# A nanobody against cofilin

The target is cofilin from Sclerotiniaceae: MKLQKKIKWIVYKINDEGTKVVVDTSSESADWEPFREVLVNAKALNKNKTQGKGPRYAVYDFNYDLANGEGQRTKLTFISWSPDDASTFPKMMYASTKESFKRALSGLSGDELQANDEADLEENEMLKTVSKGTAALK

The starting nanobody, numbered sequentially along its chain: EVQLVESGGGLVQAGGSLRLSCAASGSTVKGLSSGWYRQAPGKQRVVVASIGPSGSTSYSNSVKGRFTISRDNAKNTVYLQMNSLKPEDTAVYYCWLLAPDLTFYWGQGTQVTVSS

Structure prediction before any mutation:
């Protein structure tokens, strides 16, 4: 699945039936907080039919200014959200399918971000990693 | 239509070995993620092992060192070699395959029973 024009980020999930990787949410806005909220609030169905925290994949089109003033860069970046307090089965399923899912995407920068708790979803920390320290922080 | 057929299950004494097979039709296994999970009666599904597109493998802690997942592209089959079996390994074992269109396919399951 390719990122469509004007889309700034897409969040993907394995559907509750376990039959397909599908789009959960997408946005044309680069606002970080709505993106963070989708991940933080993500749910997966437990075996007993109750909901708990769930993993997700995401693709985010980072657009940042260089700290040295030499312009802007963009990086289409894969993010793996695997909250530490999610159930083991969904976490292992997302981990084992990640490589195949990434191969189905096009245009990725090659960098991957791993996030396991809310502190990992700090925008400036992710910008530092994506830019290898060259981004002007927000 | 993609189909996965498991075989190789059965009754075995503790300490014994079994090799499970997951034969695919309608899709290759080459270059795709696949794996095994198991479910005992009244218990949650537990991921057992997976093998990725490049051949990298992953195992749950409960089977690491005892089970080996492998893929034979020529036979279009994924295997689970299970050694040093314990009664807690008793379950129905299911294979799965993630197709290029991001659809999961699941097998029908094969019963493994480990007696003490």
């Amino acid at each position: 699945m390719k990122l469509q024009k004007k889309i700034k980020w897409i969040v993907y999930k394995i559907n509750d039936e376990g039959t397909k990787v599908v789009v959960d949410t997408s946005s044309e806005s680069a606002d970080w907080e709505p993106f963070r909220e989708v991940l933080v609030n993500a749910k997966a169905l437990n075996k007993n039919k109750t909901q708990g925290k769930g993993p997700r994949y995401a693709v985010y089109d980072f657009n940042y200014d260089l700290a040295n003033g030499e312009g802007q860069r963009t990086k289409l970046t894969f993010i793996s959200w695997s909250p530490d307090d999610a159930s083991t089965f969904p976490k292992m399923m997302y981990a084992s399918t990640k490589e195949s899912f990434k191969r189905a995407l096009s245009g990725l920068s090659g960098d991957e971000l791993q996030a396991n708790d809310e502190a990992d979803l700090e925008e400036n920390e992710m910008l530092k990693t994506v830019s290898k320290g060259t981004a002007a922080l927000k | 239509e993609v189909q996965l057929v498991e075989s190789g299950g059965g009754l075995v004494q503790a300490g014994g070995s079994l090799r499970l097979s997951c034969a695919a039709s309608g899709s290759t296994v080459k270059g795709l993620s696949s794996g095994w999970y198991r479910q005992a009666p009244g218990k949650q599904r537990v991921v057992v092992a997976s093998i990725g597109p490049s051949g990298s493998t992953s195992y749950s802690n409960s089977v690491k060192g005892r089970f080996t997942i492998s893929r034979d592209n020529a036979k279009n089959t994924v295997y689970l070699q299970m050694n040093s079996l314990k009664p807690e390994d008793t379950a129905v074992y299911y294979c799965w395959l993630l197709a290029p269109d991001l659809t999961f396919y699941w097998g029908q399951g094969t019963q493994v029973t480990v007696s003490s």

All structures and binding outcomes here are computational estimates, and none has been measured.

## CDR3 beside the target's helix

The first variant makes the swap L98→D in CDR3, where the leucine rests against the target's T97. Introduced into the binder, L98→D gives a predicted affinity that is compromised. The complex can no longer be modelled with confidence. Aspartate is about as large as leucine but charged, and it probably pays for shedding water in a nonpolar spot.

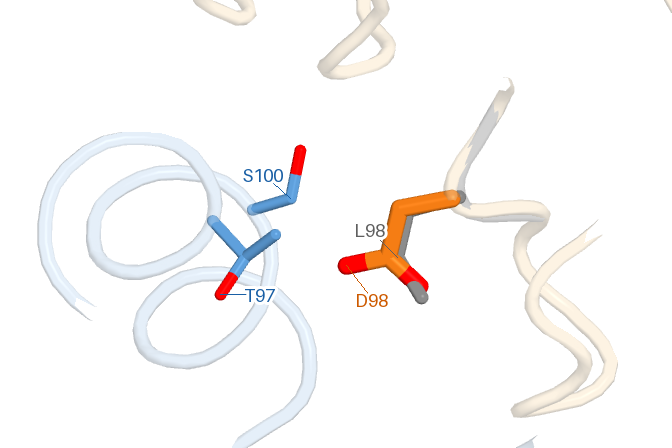
L98→D laid onto the earlier pose near T97 and S100, with the old side chain gray, the new one orange and target residues blue. In every panel, a dashed line is a polar contact in that particular model; a bond that most other predictions lack is treated as absent in the text.

Next door, A99→T replaces a CDR3 alanine that has no lasting contact with cofilin. Carrying A99→T, the binder is expected to attach more firmly, and this variant becomes the running best. The threonine makes no steady contact either, so the contacts leave the gain unexplained.

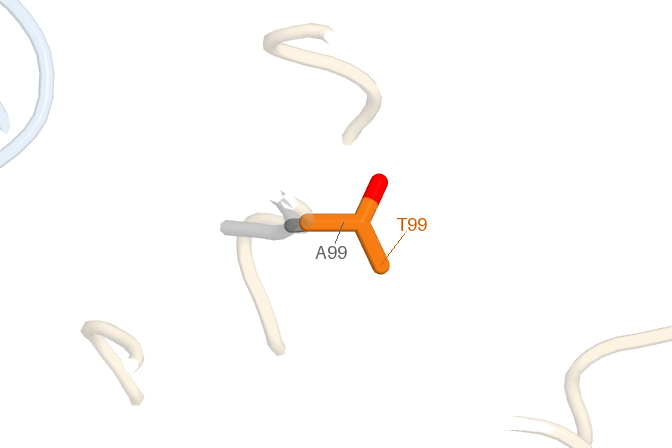
A99→T, with no target residue close enough to be drawn.

L98→F returns to the leucine, which in the running best lies against the target's T97 and S100. Applied to this binder, the swap is predicted to be highly beneficial, and it is carried forward. Phenylalanine keeps both partners and also reaches cofilin's F101 in the helix and V21 on a strand. The ring probably fills a hydrophobic space that leucine only partly occupies and that aspartate suits poorly.

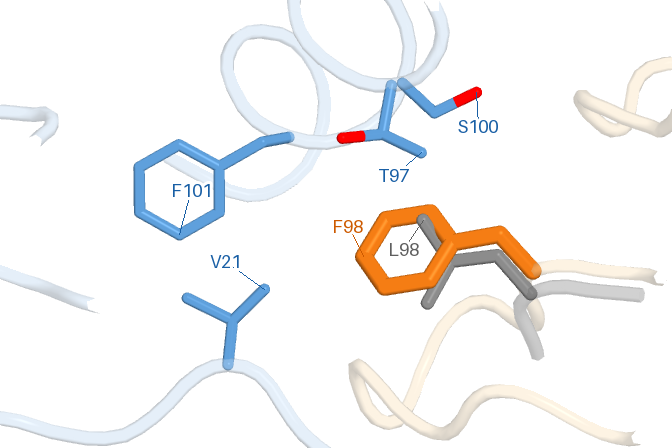
L98→F among the target's V21, T97, S100 and F101.

## CDR2 and the base of CDR3

In CDR2, P53→E replaces a proline that sits against the target's E99, S100 and R103. The swap gives a modelled affinity that is severely compromised. This happens even though the glutamate forms a salt bridge with R103 and a hydrogen bond to S100. Packing against E99 is lost, and the new charge may be repelled by that acidic residue, while the loop may miss proline's rigidity. An exposed salt bridge competes with water and need not repay such costs.

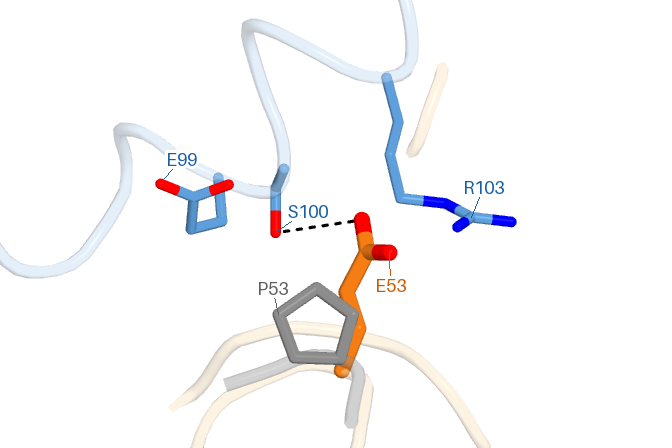
P53→E beside the target's E99, S100 and R103.

W96→F shrinks the aromatic residue at the base of CDR3, which covers the target's M93, S96 and T97. With this swap, the binder is predicted to hold cofilin far less firmly. Phenylalanine only grazes S96, and the binder's framework V47 also loses its packing against cofilin's F89 and M93. The broader indole seems to be needed both to reach the helix and to seat the neighbouring framework.

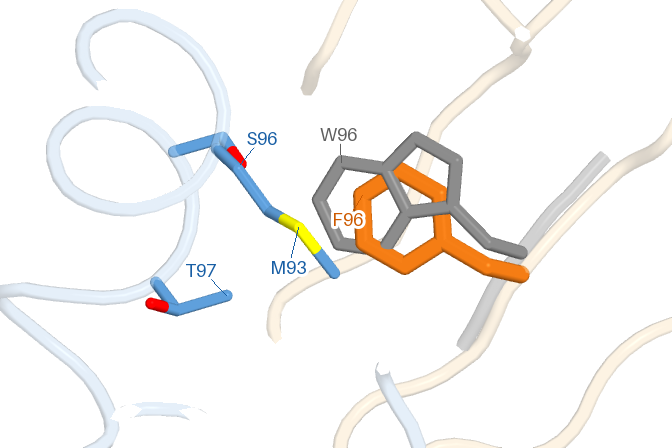
W96→F facing the target's M93, S96 and T97.

G52→L adds a side chain in CDR2, where glycine just brushes the target's E99. The swap is predicted to be detrimental to binding. Leucine does pack against cofilin's S96, but its bulk may crowd a close approach to the helix, or the loop may need the backbone freedom of glycine.

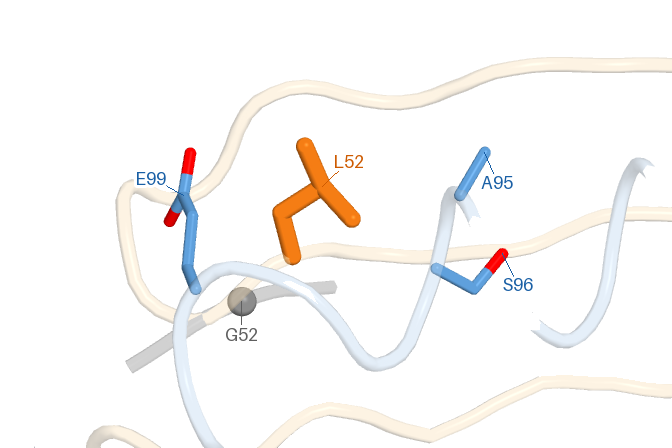
G52→L near the target's A95, S96 and E99.

## CDR3 between helix and strand

F98→W/L102→F enlarges two CDR3 residues. F98 contacts the target's V21, T97, S100 and F101, while L102 lies against M1, V21 and F101 and forms a backbone hydrogen bond with V21. Introduced together, the swaps give a computed affinity that is greatly reduced. No reliable binding geometry emerges. Because both positions face V21 and F101, two larger side chains may overfill a shared space, although neither swap can be blamed alone.

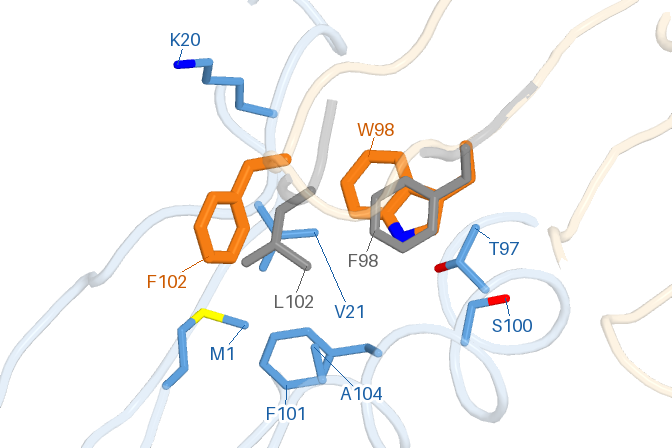
F98→W/L102→F laid onto the earlier pose, near target residues including M1, V21, T97 and F101.

L102→W/F104→V enlarges the same leucine and trims another CDR3 residue. The binder's F104 touches cofilin's I14, G18, T19, M93 and T97, and its backbone hydrogen-bonds to that of T19. Carrying both swaps, the binder is expected to attach much less firmly. The model again finds no convincing placement. Tryptophan may be too bulky, valine may leave a cavity, or both.

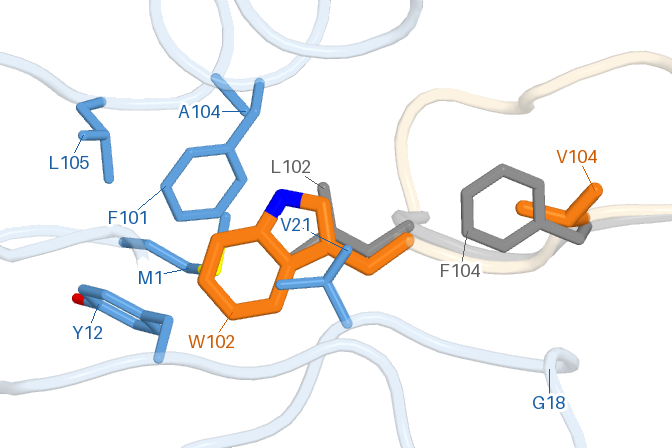
L102→W/F104→V laid onto the earlier pose, near target residues including M1, Y12, G18, V21 and F101.

## CDR2 and CDR1 along the helix

S54→R replaces a CDR2 serine that hydrogen-bonds to the target's E99. Applied here, it is predicted to harm binding. Arginine might seem a natural partner for that glutamate, but the hydrogen bond disappears and the new side chain merely skims cofilin's R103. The likely problem is a long cationic group placed near a like charge.

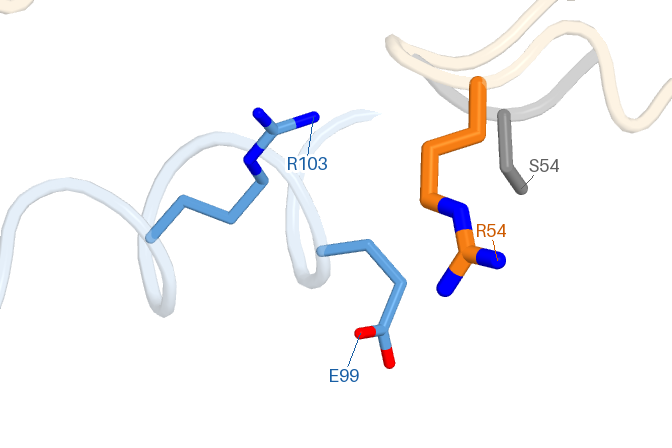
S54→R near the target's E99 and R103.

S34→A/S58→I changes one serine in CDR1 and another in CDR2, neither in steady contact with the target. The pair gives a predicted affinity that is improved, and the variant becomes the running best. A34 still has no steady partner, whereas I58 packs against cofilin's M92 and A95. Elsewhere, the binder's L102 loses its packing on the target's V21. The added hydrophobic contact is a plausible source of the gain, but an indirect contribution from A34 cannot be excluded.

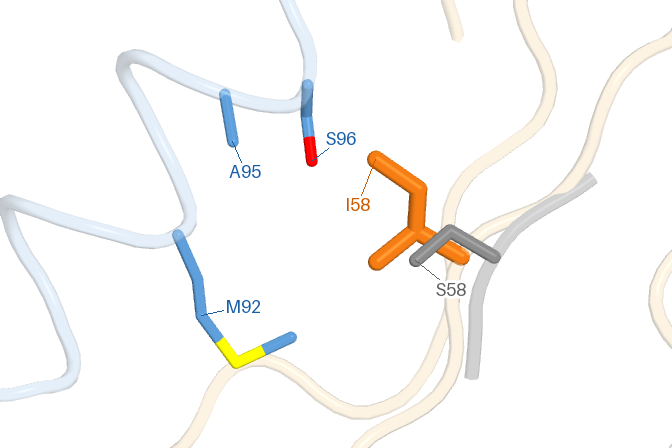
S58→I beside the target's M92, A95 and S96.

Y59→M alters the adjacent CDR2 tyrosine, which makes only glancing contact with the target's M92. Carrying it, the binder is predicted to attach about as firmly as before, and the running best stands. Methionine touches M92 just as lightly, suggesting that this position bears little of the load.

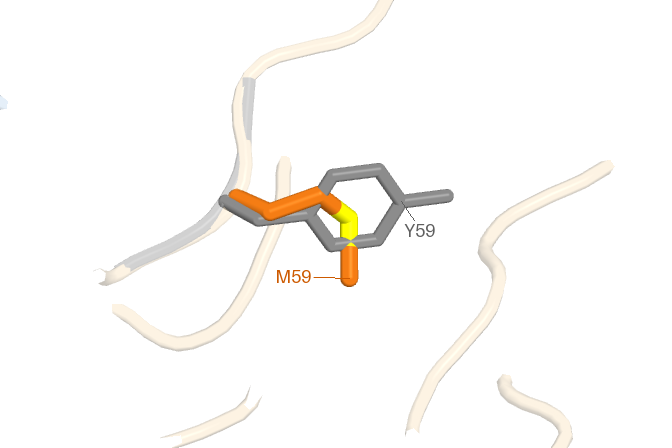
Y59→M, with no target residue near enough to be drawn.

## CDR3 along the loop from G18 to K20

D101→E/T103→S makes two conservative swaps in CDR3. D101 lightly touches the target's K20, while T103 hydrogen-bonds to that lysine and packs against it. The combination is predicted to be neutral for binding and is not kept. E101 remains marginal, S103 only brushes cofilin's T19 and K20, and the binder's L102 loses contact with the target's M1. The hydrogen bond to K20 appears to be worth little, perhaps because water can replace it.

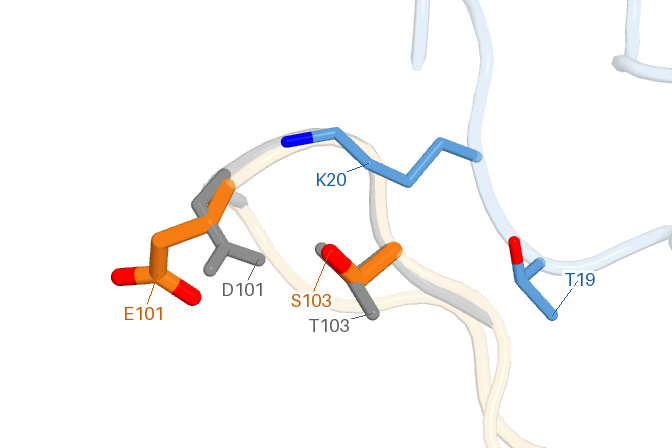
D101→E/T103→S near the target's T19 and K20.

F104→T replaces the CDR3 ring that, in the running best, contacts cofilin's I14, G18, T19, K20, M93 and T97, with its backbone bonded to T19. Introduced alone, this swap gives a predicted affinity that falls sharply. No dependable pose remains. A small, polar threonine probably cannot span the space between the target's strand, loop and helix. The valine tried earlier may have left a similar gap.

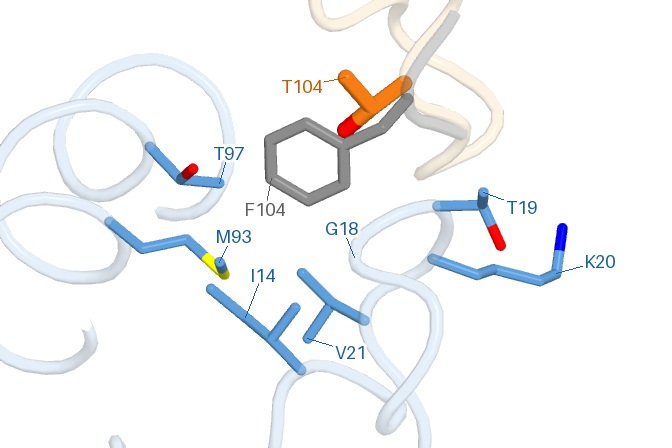
F104→T amid target residues including I14, G18, T19, M93 and T97.

T103→Y puts a large ring in place of the threonine that bonds to and leans on the target's K20. With it, the binder is expected to attach with roughly equal firmness, so the running best is unchanged. Tyrosine keeps the packing but drops the hydrogen bond, and the binder's L102 again parts from cofilin's M1. Tolerance of both serine and tyrosine suggests an exposed, undemanding position.

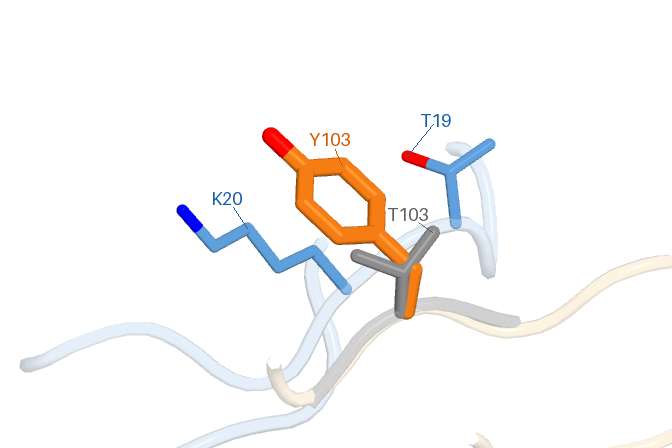
T103→Y alongside the target's T19 and K20.

L102→V shortens the leucine that now rests on the target's M1 and F101 and pairs its backbone with V21. The swap is predicted to be essentially neutral and is not adopted. Valine preserves the backbone bond and packs against cofilin's K20, V21 and F101, while the binder's T103 and F104 lose their contacts with K20. The gains and losses seem to balance, and a modest aliphatic side chain appears sufficient.

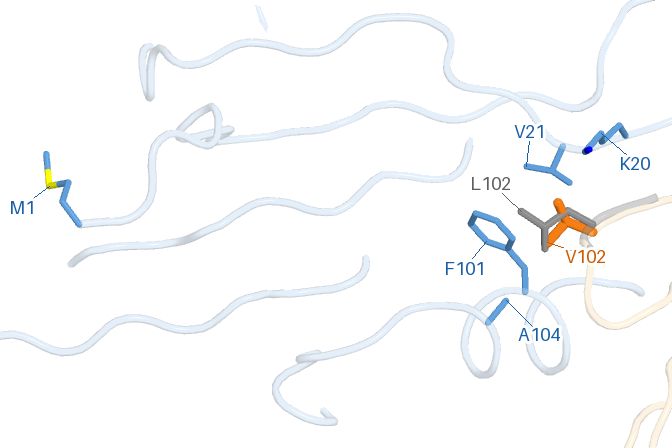
L102→V among the target's M1, K20, V21, F101 and A104.

## CDR2 opposite the target's S96

S50→A removes a CDR2 hydroxyl that hydrogen-bonds to the target's S96. Introduced into the binder, it gives a computed affinity that is conserved, and the serine stays. Alanine hardly reaches S96, but the binder's I58 now packs there. Further off, the binder's D101 gains a backbone hydrogen bond to cofilin's K20, while T103 stops packing on that lysine. Small adjustments may offset the lost bond.

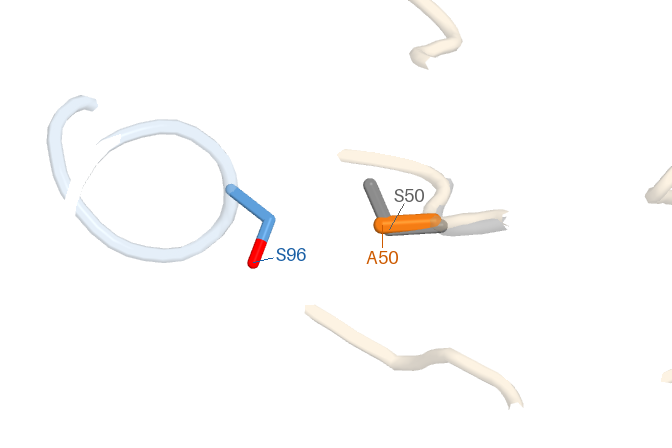
S50→A opposite the target's S96.

## What this cofilin surface wants

The best design overall carries S34→A/S58→I/L98→F/A99→T. Its interface is modelled with confidence, and it is predicted to bind far better than the starting nanobody.

Its sequence is: EVQLVESGGGLVQAGGSLRLSCAASGSTVKGLSAGWYRQAPGKQRVVVASIGPSGSTIYSNSVKGRFTISRDNAKNTVYLQMNSLKPEDTAVYYCWLFTPDLTFYWGQGTQVTVSS

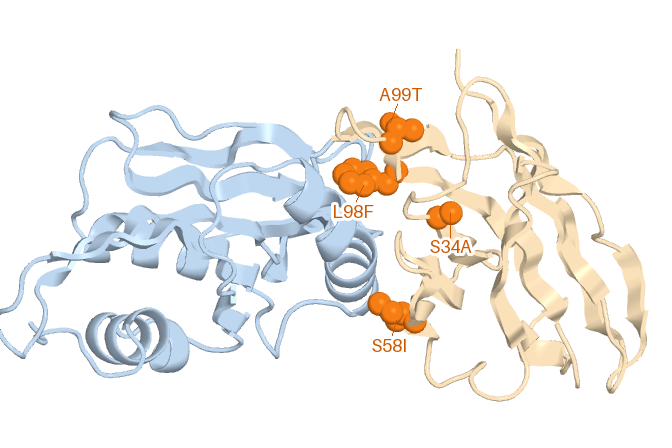
The final complex, with cofilin pale blue, the binder pale orange and the side chains that differ from the start as orange spheres.

The predictions favor closely fitted hydrophobic side chains in CDR3: tryptophan at 96 over the target's M93, S96 and T97, phenylalanine at 98 between V21 and F101, and phenylalanine at 104 bridging I14 and the adjoining loop to the helix. Position 102 takes leucine or valine, and the backbones of 102 and 104 pair with cofilin's V21 and T19. Threonine is preferred to alanine at binder position 99, for reasons the contacts do not reveal.

In CDR2, the predictions favor compact residues, with glycine at 52, proline at 53 and serine at 54. Isoleucine at 58, tested only together with alanine at 34, extends the packing to the target's M92 and A95. The binder's S33 hydrogen-bonds to cofilin's S96 and S100, and its framework Y37, R45 and V47 gather around F89, though none of these was varied. Binder positions 50, 59, 101 and 103 tolerate the swaps tried.

The predictions argue against shrinking the binder's W96 or F104, placing aspartate at 98, enlarging 98 and 102 together, adding bulk at 52, or introducing the charges tried at 53 and 54. On this surface, a snug nonpolar fit appears to count for more than an extra salt bridge or a peripheral hydrogen bond.